# Minibinder designs against a clostridial glycosyl transferase family 28 domain

Target sequence: MIFVILGTHELEFKRLLKYLEDMDIKEKVVIQSGNTQFSSEKYEIIPFLSQSDFDKYIDESELIITHGGVGSILTGLKHNKKVITMARLSKYNEHNDDHQLEICNKLSKEGYTINCTDFESLKEAIYNYRDIELKPYIFNNDELVNFIDETIKNI

Starting binder sequence: MDMSLFTEEEKALLRKIAAKAYKIAFGSSGSDYIAYIIENKLDDDDLGDNMDFILRQYYETRGLRQ

Computed backbone of the complex, before any changes:
């Protein structure tokens, strides 16, 4: 299964969904669309998911395709999923600036993710992700808890 | 997380917490650059989503300790 995450931004990200609609993807595709309005003849589109359904689709996925949100990217990496990113861009009125592209470029240069900027790169990544080696990301859960606990104590 | 519930001063503090959490929990080469983006460039929707991720990891990890 492929799980697609557009994030919860008020601006739409139709470009990614149009690219996917124009592909012949044989795997099951589930799309968390957020505020993006789109009708698909091929894929299951769900605007908002319960936390339990979100966790289910993460676990069932073999590939995650996501916008350039730090939270969704890190969720995929933490669950040891291959992650394809496509940044929301201001030129398409998908975001107010291009900071997502900076995130996507950095993580892909370091070997953690596959960054895609157009239809052809997205298609190539979807067909070939099984053959692409990516660095495992080590998440320091205990250090996170210690940091949050110390922050709370100092309030 | 609904950022409309917070003042600009409170959101600035949340940005600092999110950036520090990233460096501490996700520490990799280049973590300073992404932490800078988190602190200085995320809009309210991105900040809210990032805070939701952090809190989810916090509670899940704490639950496993008990």
């Amino acid at each position: 299964m492929i799980f697609v995450i557009l994030g919860t931004h008020e601006l739409e990200f139709k470009r990614l969904l149009k690219y996917l609609e124009d592909m012949d993807i044989k795997e099951k595709v589930v799309i968390q669309s957020g505020n993006t309005q789109f009708s698909s003849e091929k894929y299951e589109i769900i605007p908002f998911l319960s936390q339990s359904d979100f966790d289910k689709y993460i676990d069932e996925s073999e590939l995650i395709i996501t916008h350039g949100g730090v939270g969704s990217i890190l969720t995929g990496l933490k669950h040891n999923k291959k992650v394809i990113t496509m940044a929301r861009l201001s030129k398409y009125n998908e975001h107010n600036d291009d900071h997502q592209l900076e995130i996507c470029n950095k993580l892909s240069k370091e070997g953690y993710t596959i960054n895609c900027t157009d239809f052809e790169s997205l298609k190539e990544a979807i067909y070939n992700y099984r053959d692409i080696e990516l660095k495992p990301y080590i998440f320091n859960n205990d250090e996170l808890v210690n940091f949050i606990d110390e922050t709370i104590k100092n309030i | 997380m609904d950022m409309s519930l917070f003042t600009e001063e409170e959101k600035a503090l949340l940005r600092k917490i999110a950036a520090k959490a990233y460096k501490i929990a996700f520490g990799s080469s280049g973590s300073d650059y992404i932490a800078y983006i988190i602190e200085n460039k995320l809009d309210d929707d991105d900040l809210g989503d990032n805070m939701d991720f952090i809190l989810r990891q916090y509670y899940e990890t704490r639950g496993l300790r008990q």

The target was a glycosyl transferase family 28 C-terminal domain-containing protein from Clostridia, and the binder had 66 residues in three helices. Binder helix 1 lay against target F147 and T151, and the following loop ran past target Y137, F139 and E110. Helix 2 covered target H99 to L107, while helix 3 stretched from target H9, past L74 and K78, to V145 and D149.

All structures and binding effects here are computed estimates that only experiments could confirm. Changes always refer to binder residues, and each design was built on the current lead, initially the starting binder.

## K41R, D43N, R56Y and E60P

This design was predicted to destabilize the complex severely. Binder R41 kept the salt bridge to target E102 and added D97, while N43 hydrogen-bonded to target H9 instead of H95. In helix 3, Y56 engaged target Q51 and D55, but P60 lost the salt bridge to K78. Proline may also have strained the helix, although no change was isolated.

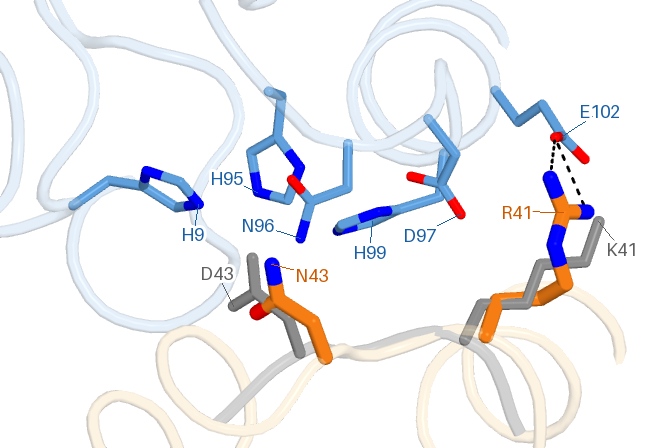
K41R and D43N near target H9, H95, D97 and E102, with old side chains in gray, new ones in orange and target residues in blue. Each close-up shows one of several predicted models, with close polar atoms joined by dashes; a bond that most other predictions lack is treated as absent in the text.

## Y58F

Predicted binding was reduced. In helix 3, phenylalanine still packed against target V145, I148 and D149 but lacked the hydroxyl that had hydrogen-bonded to D149. Contacts from the binder's first loop to target F139, Y112 and E110 also disappeared, so the local loss need not have been the cause.

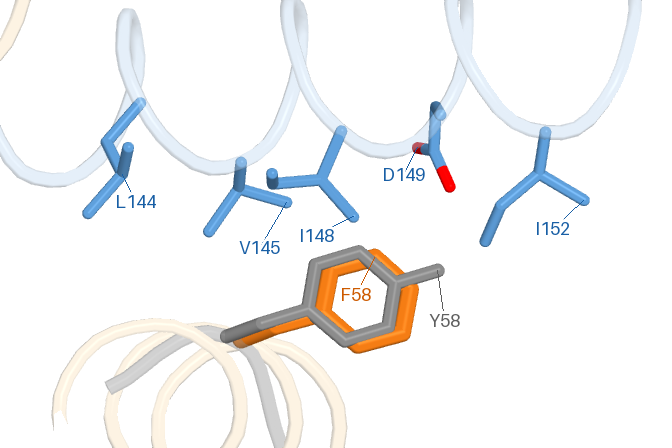
Y58F beside target V145, I148 and D149.

## S29P

Swapping this loop serine for proline left predicted binding essentially unchanged. The serine had hydrogen-bonded to target E110, which the proline only grazed. That bond appeared dispensable, but the change was not kept.

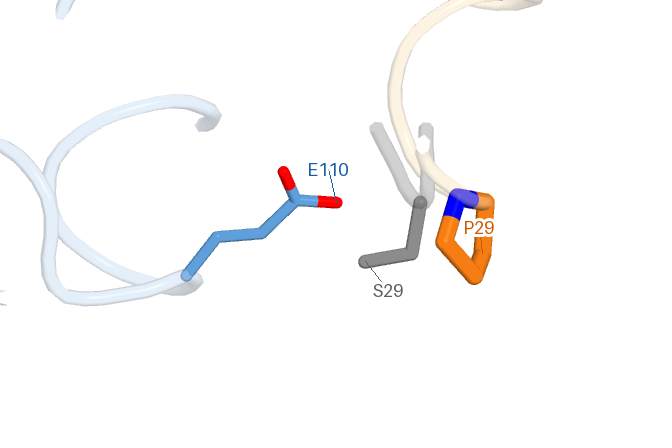
S29P next to target E110.

## E8P, S29G, Y33K and N50A

Together these performed about as well in silico as the current lead and were not adopted. Binder position 8 had no lasting target contact before or after, and position 50 only brushed target V70. G29 gave up the bond to target E110. In helix 2, K33 retained little of the tyrosine's contact with target E102 and K106. Either these contacts mattered little or the effects offset one another.

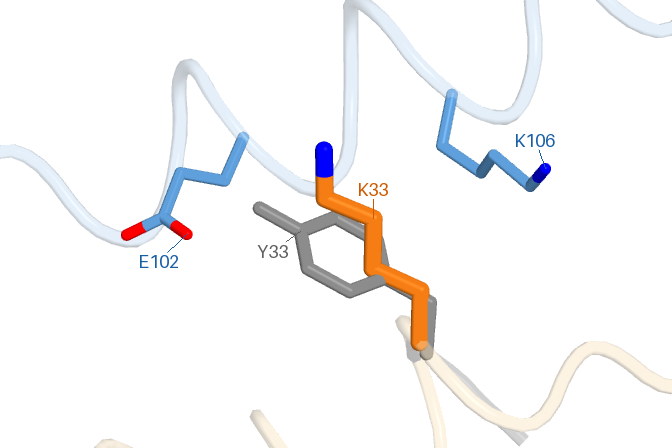
Y33K alongside target E102 and K106.

## K20Q, F26Y, G27P and S29P

This combination outperformed the starting binder in silico and became the current lead. In helix 1, Q20 rested on target F147 as the lysine had. In the loop, Y26 preserved the packing on target L74, Y137 and F139 and gained a backbone hydrogen bond to Y137. P27 made a new contact with target N140, and P29 lay against E110, which now bonded to binder S28.

Prolines restrict backbone motion and may have held the loop in a suitable shape. S29P had been neutral alone, however, and no single change could be credited.

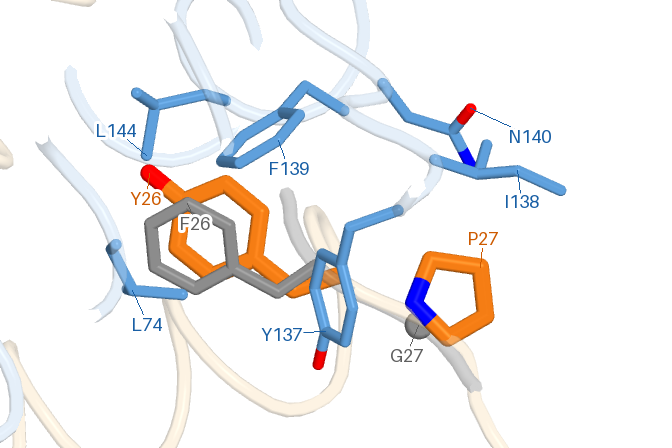
F26Y and G27P near target L74, Y137, F139 and N140.

## Y22H

The design underperformed badly in silico, and no reliable bound arrangement emerged. From helix 1, the tyrosine had packed on target V70 and L74 and hydrogen-bonded to Y137. The smaller, more polar histidine probably suited this hydrophobic patch poorly, though its contacts could not be assessed.

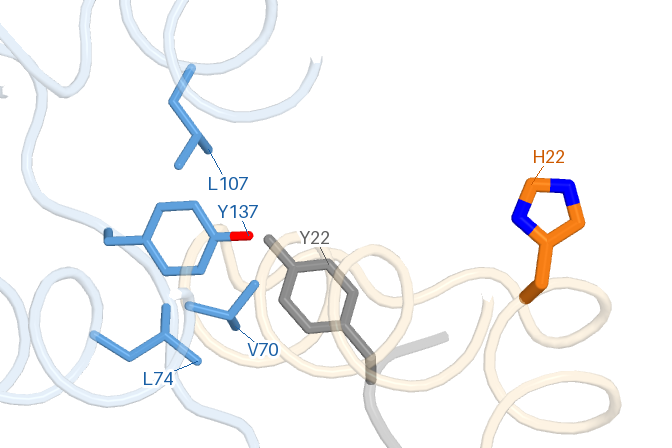
Y22H laid onto the earlier design's pose, with target V70, L74, L107 and Y137.

## A21R

Arginine at this helix 1 position was predicted to destabilize the complex. The alanine had sat against target F147, whereas the arginine reached L74, F139 and L144 and hydrogen-bonded to T75 and the G71 backbone. Meanwhile, binder Y22 lost its contacts with target V70 and Y137. Fitting a long, charged side chain among hydrophobic residues plausibly cost more than the new bonds returned.

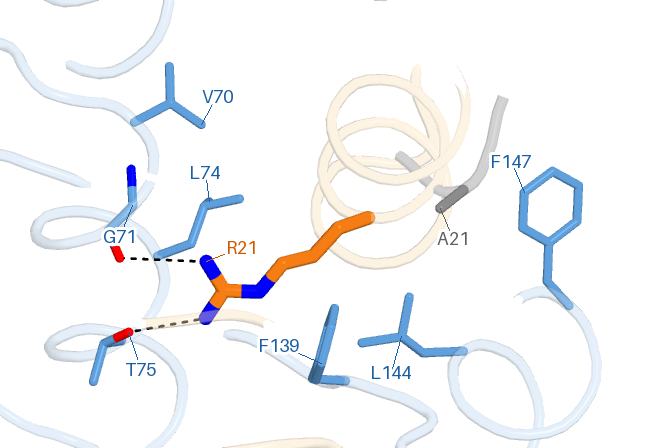
A21R among target G71, L74, T75, F139, L144 and F147.

## S28D

With aspartate in this loop position, predicted binding fell. The serine had hydrogen-bonded to target E110 and packed on Y112. The aspartate instead bonded to Y112 and formed a salt bridge with K135, while binder Y22 again lost target V70 and Y137. A negative charge near E110 may have shifted the loop unfavorably.

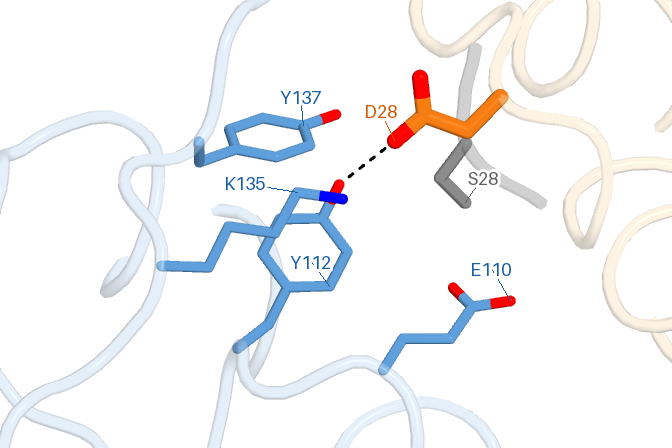
S28D with target E110, Y112, K135 and Y137.

## D49E

Predicted binding improved, making this design the current lead. In helix 3, the aspartate had been only marginally in contact with target T8 and G71. Glutamate packed on G71 and S72 and hydrogen-bonded to H67 and to both the side chain and backbone of S72. Its extra methylene apparently brought the same charge within reach of these polar groups.

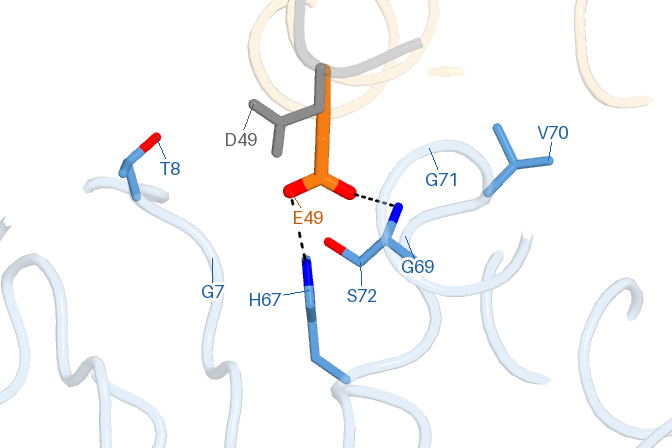
D49E near target T8, H67, G71 and S72.

## R56Q

This helix 3 change underperformed in silico. The arginine had formed a salt bridge with target D55, whereas the shorter, neutral glutamine simply rested against Q51. Losing the charge pair was a likely contributor, although binder D43 also let go of target H95.

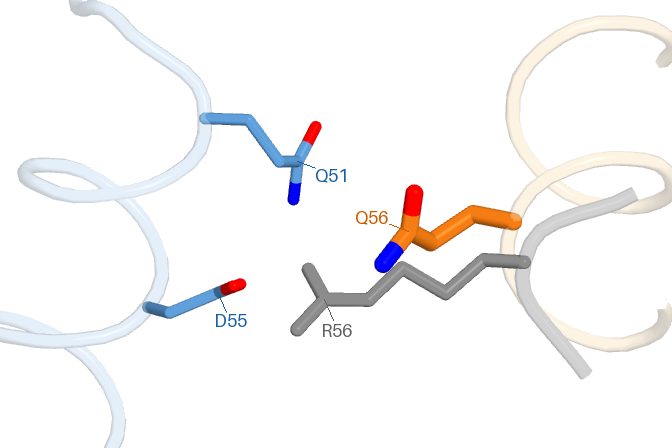
R56Q beside target Q51 and D55.

## D43S

Serine in the loop before helix 3 reduced predicted binding. It kept the hydrogen bond to target H95 but not the aspartate's packing against that residue, and binder D46 lost its bond to target H9. A carboxylate may suit this histidine-rich patch better than a small hydroxyl.

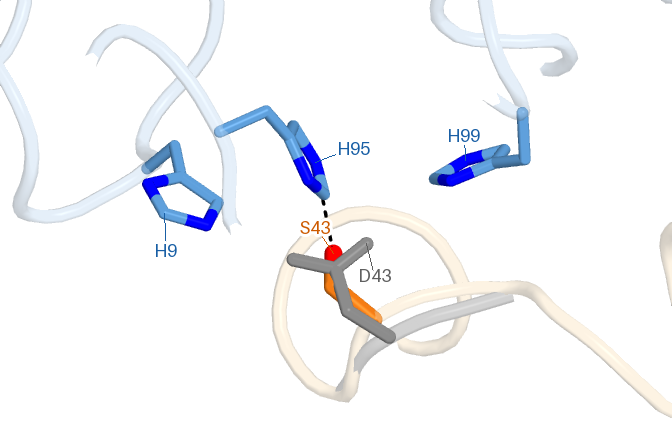
D43S near target H9, H95 and H99.

## A21G, Y26E, R62A and R65L

These changes were predicted to destabilize the complex greatly. The binder shifted position, and none of the new residues held a lasting target contact. G21 lost target F147, and E26 lost the tyrosine's packing on L74, Y137 and F139. At the end of helix 3, A62 and L65 both left target V145, and the former R65's bonds to D142 and N146 vanished. Removing packing and polar contacts together could explain the shift, but individual costs were not separable.

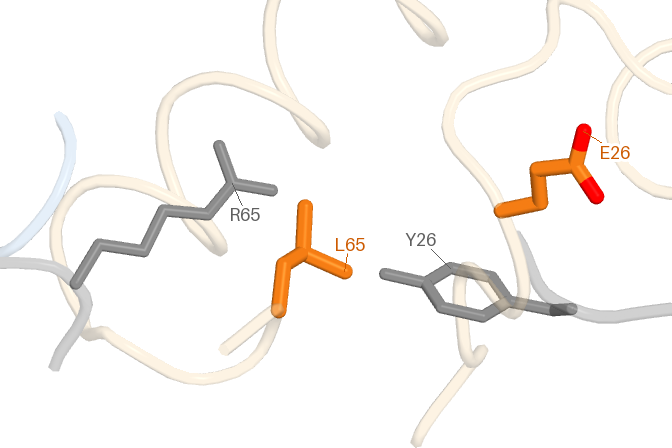
Y26E and R65L, with the old binder laid onto the new pose and no target residue close enough to be drawn.

## N50L

Leucine at this helix 3 position was predicted to stabilize the complex, and the design took over as the current lead. Both side chains packed on target V70, so the gain probably came from matching a hydrophobic partner with a nonpolar group in place of an amide. Nearby, binder E49 gained hydrogen bonds to target T8.

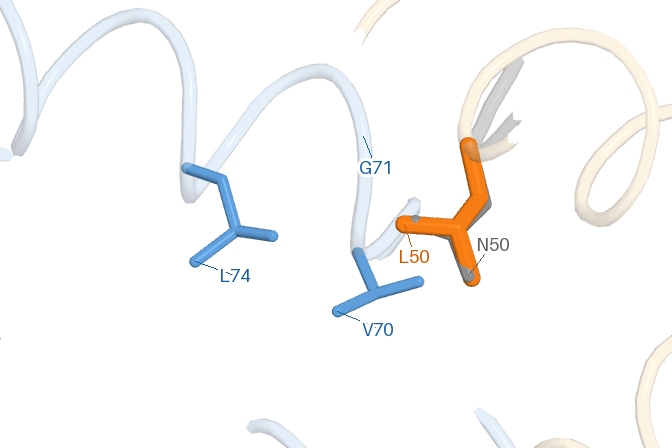
N50L with target V70, G71 and L74.

## F53L

Predicted binding dropped with this change in helix 3. The phenylalanine ring had spanned target L74, T75, K78 and F139, while leucine reached only L74. Although still hydrophobic, it seemed too small to cover the patch.

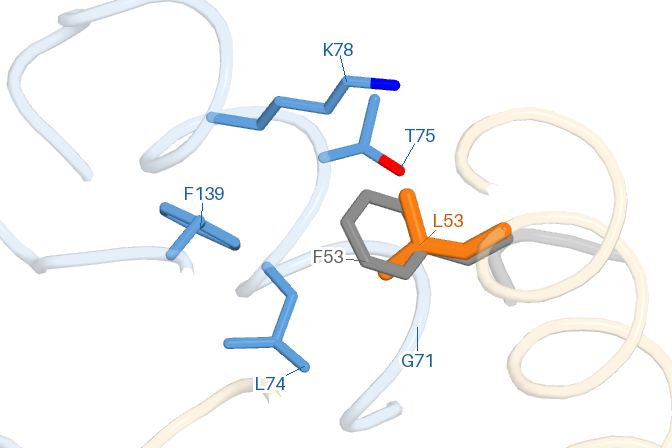
F53L among target L74, T75, K78 and F139.

## Y58L

Predicted binding stayed about the same, and Y58 was retained. Leucine lost the hydrogen bond to target D149 but kept V145 and I148 and added L144. That bond was therefore unlikely to be essential. The added packing may have compensated in a way that phenylalanine had not, although Y58F was made on an earlier lead.

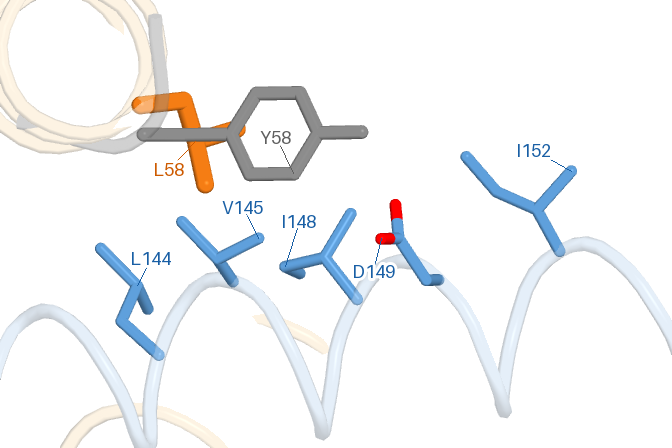
Y58L beside target L144, V145, I148 and D149.

## Y26F, G30K, Q57Y and T61H

This set underperformed the current lead in silico. In the loop, F26 left target L74 and F139 for L77, L107 and Y112, staying against Y137 without the backbone bond. K30 touched target E110 but lost the glycine's backbone bond to it. In helix 3, Y57 added target F139, N141 and L144 to its K78 contact, while H61 gave up the threonine's packing on N141 and V145. The loop rearrangement may have outweighed the broader reach of Y57, but no change was isolated.

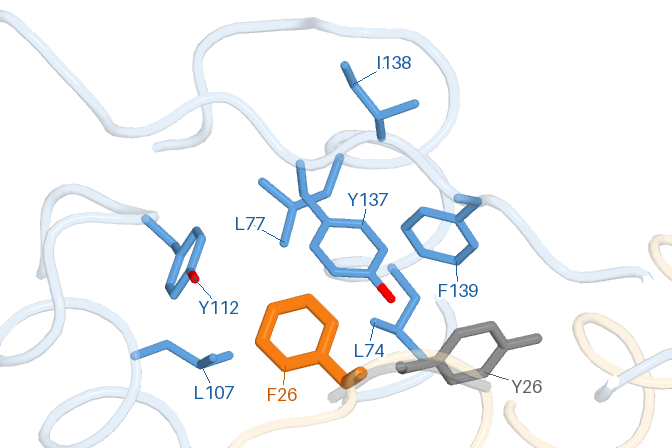
Y26F near target L74, L77, L107, Y112, Y137 and F139.

## Q20Y, I24V, D43L and L50F

The group was predicted to destabilize the complex. Binder Y20 and V24 stayed on target F147, though V24 no longer reached E143, and F50 stayed on V70. L43 spread across target H95, N96, D97 and H99 but could not make the aspartate's side-chain hydrogen bond to H95. A nonpolar residue on that polar surface was one possible cause among the four changes.

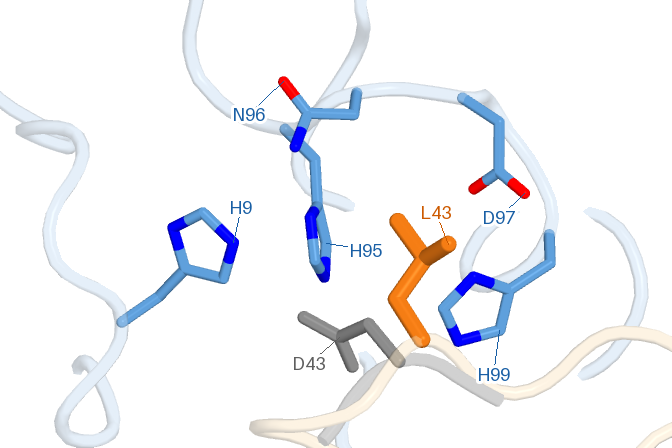
D43L against target H95, N96, D97 and H99.

## Y22F, Y26F, P29D and G30D

Here too, predicted binding was reduced. Binder F22 kept target L74 but lost the hydrogen bond to Y137. F26 also lost its backbone bond to Y137 and moved from L74 and F139 toward Y112. D29 left target E110, while D30 formed a salt bridge with K106 but sat close to the like charge of E110. Repulsion and the lost bonds could both have contributed.

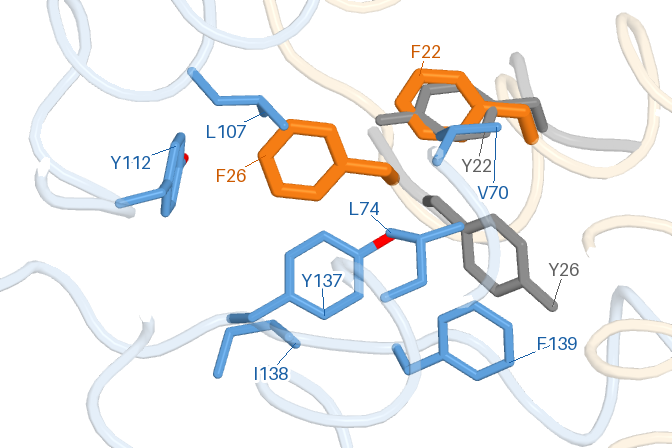
Y22F and Y26F near target L74, Y112, Y137 and F139.

## The final design

The best design overall carried K20Q, F26Y, G27P, S29P, D49E and N50L. It far outperformed the starting binder in silico, with a confidently predicted interface.

Final binder sequence: MDMSLFTEEEKALLRKIAAQAYKIAYPSPGSDYIAYIIENKLDDDDLGELMDFILRQYYETRGLRQ

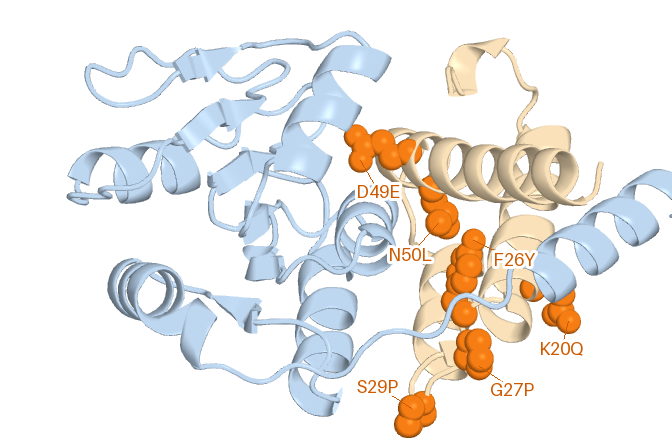
The whole final complex, with the target in pale blue, the binder in pale orange and side chains that differ from the start as orange spheres.

## What the target wants from a binder

The predictions favored hydrophobic coverage of target V70, L74 and F139, with tyrosine at binder position 22, leucine at 50 and phenylalanine at 53. Alanine suited position 21 beside target F147, and either tyrosine or leucine served at 58 against V145 and I148. The preferred loop combined Y26, P27, S28, P29 and G30, although its gain was seen only with several changes together.

At the polar patches, the models favored aspartate at binder 43 for target H95, arginine at 56 for D55, and glutamate at 49 to reach the region around T8 and S72.

The predictions argued against a long, charged side chain at binder 21, histidine at 22, a smaller residue at 53 and added acidic residues near target E110. More tentatively, they also disfavored proline within helix 3 and wholesale removal of contacts. New salt bridges or hydrogen bonds did not guarantee better predicted binding, particularly when neighboring contacts were lost.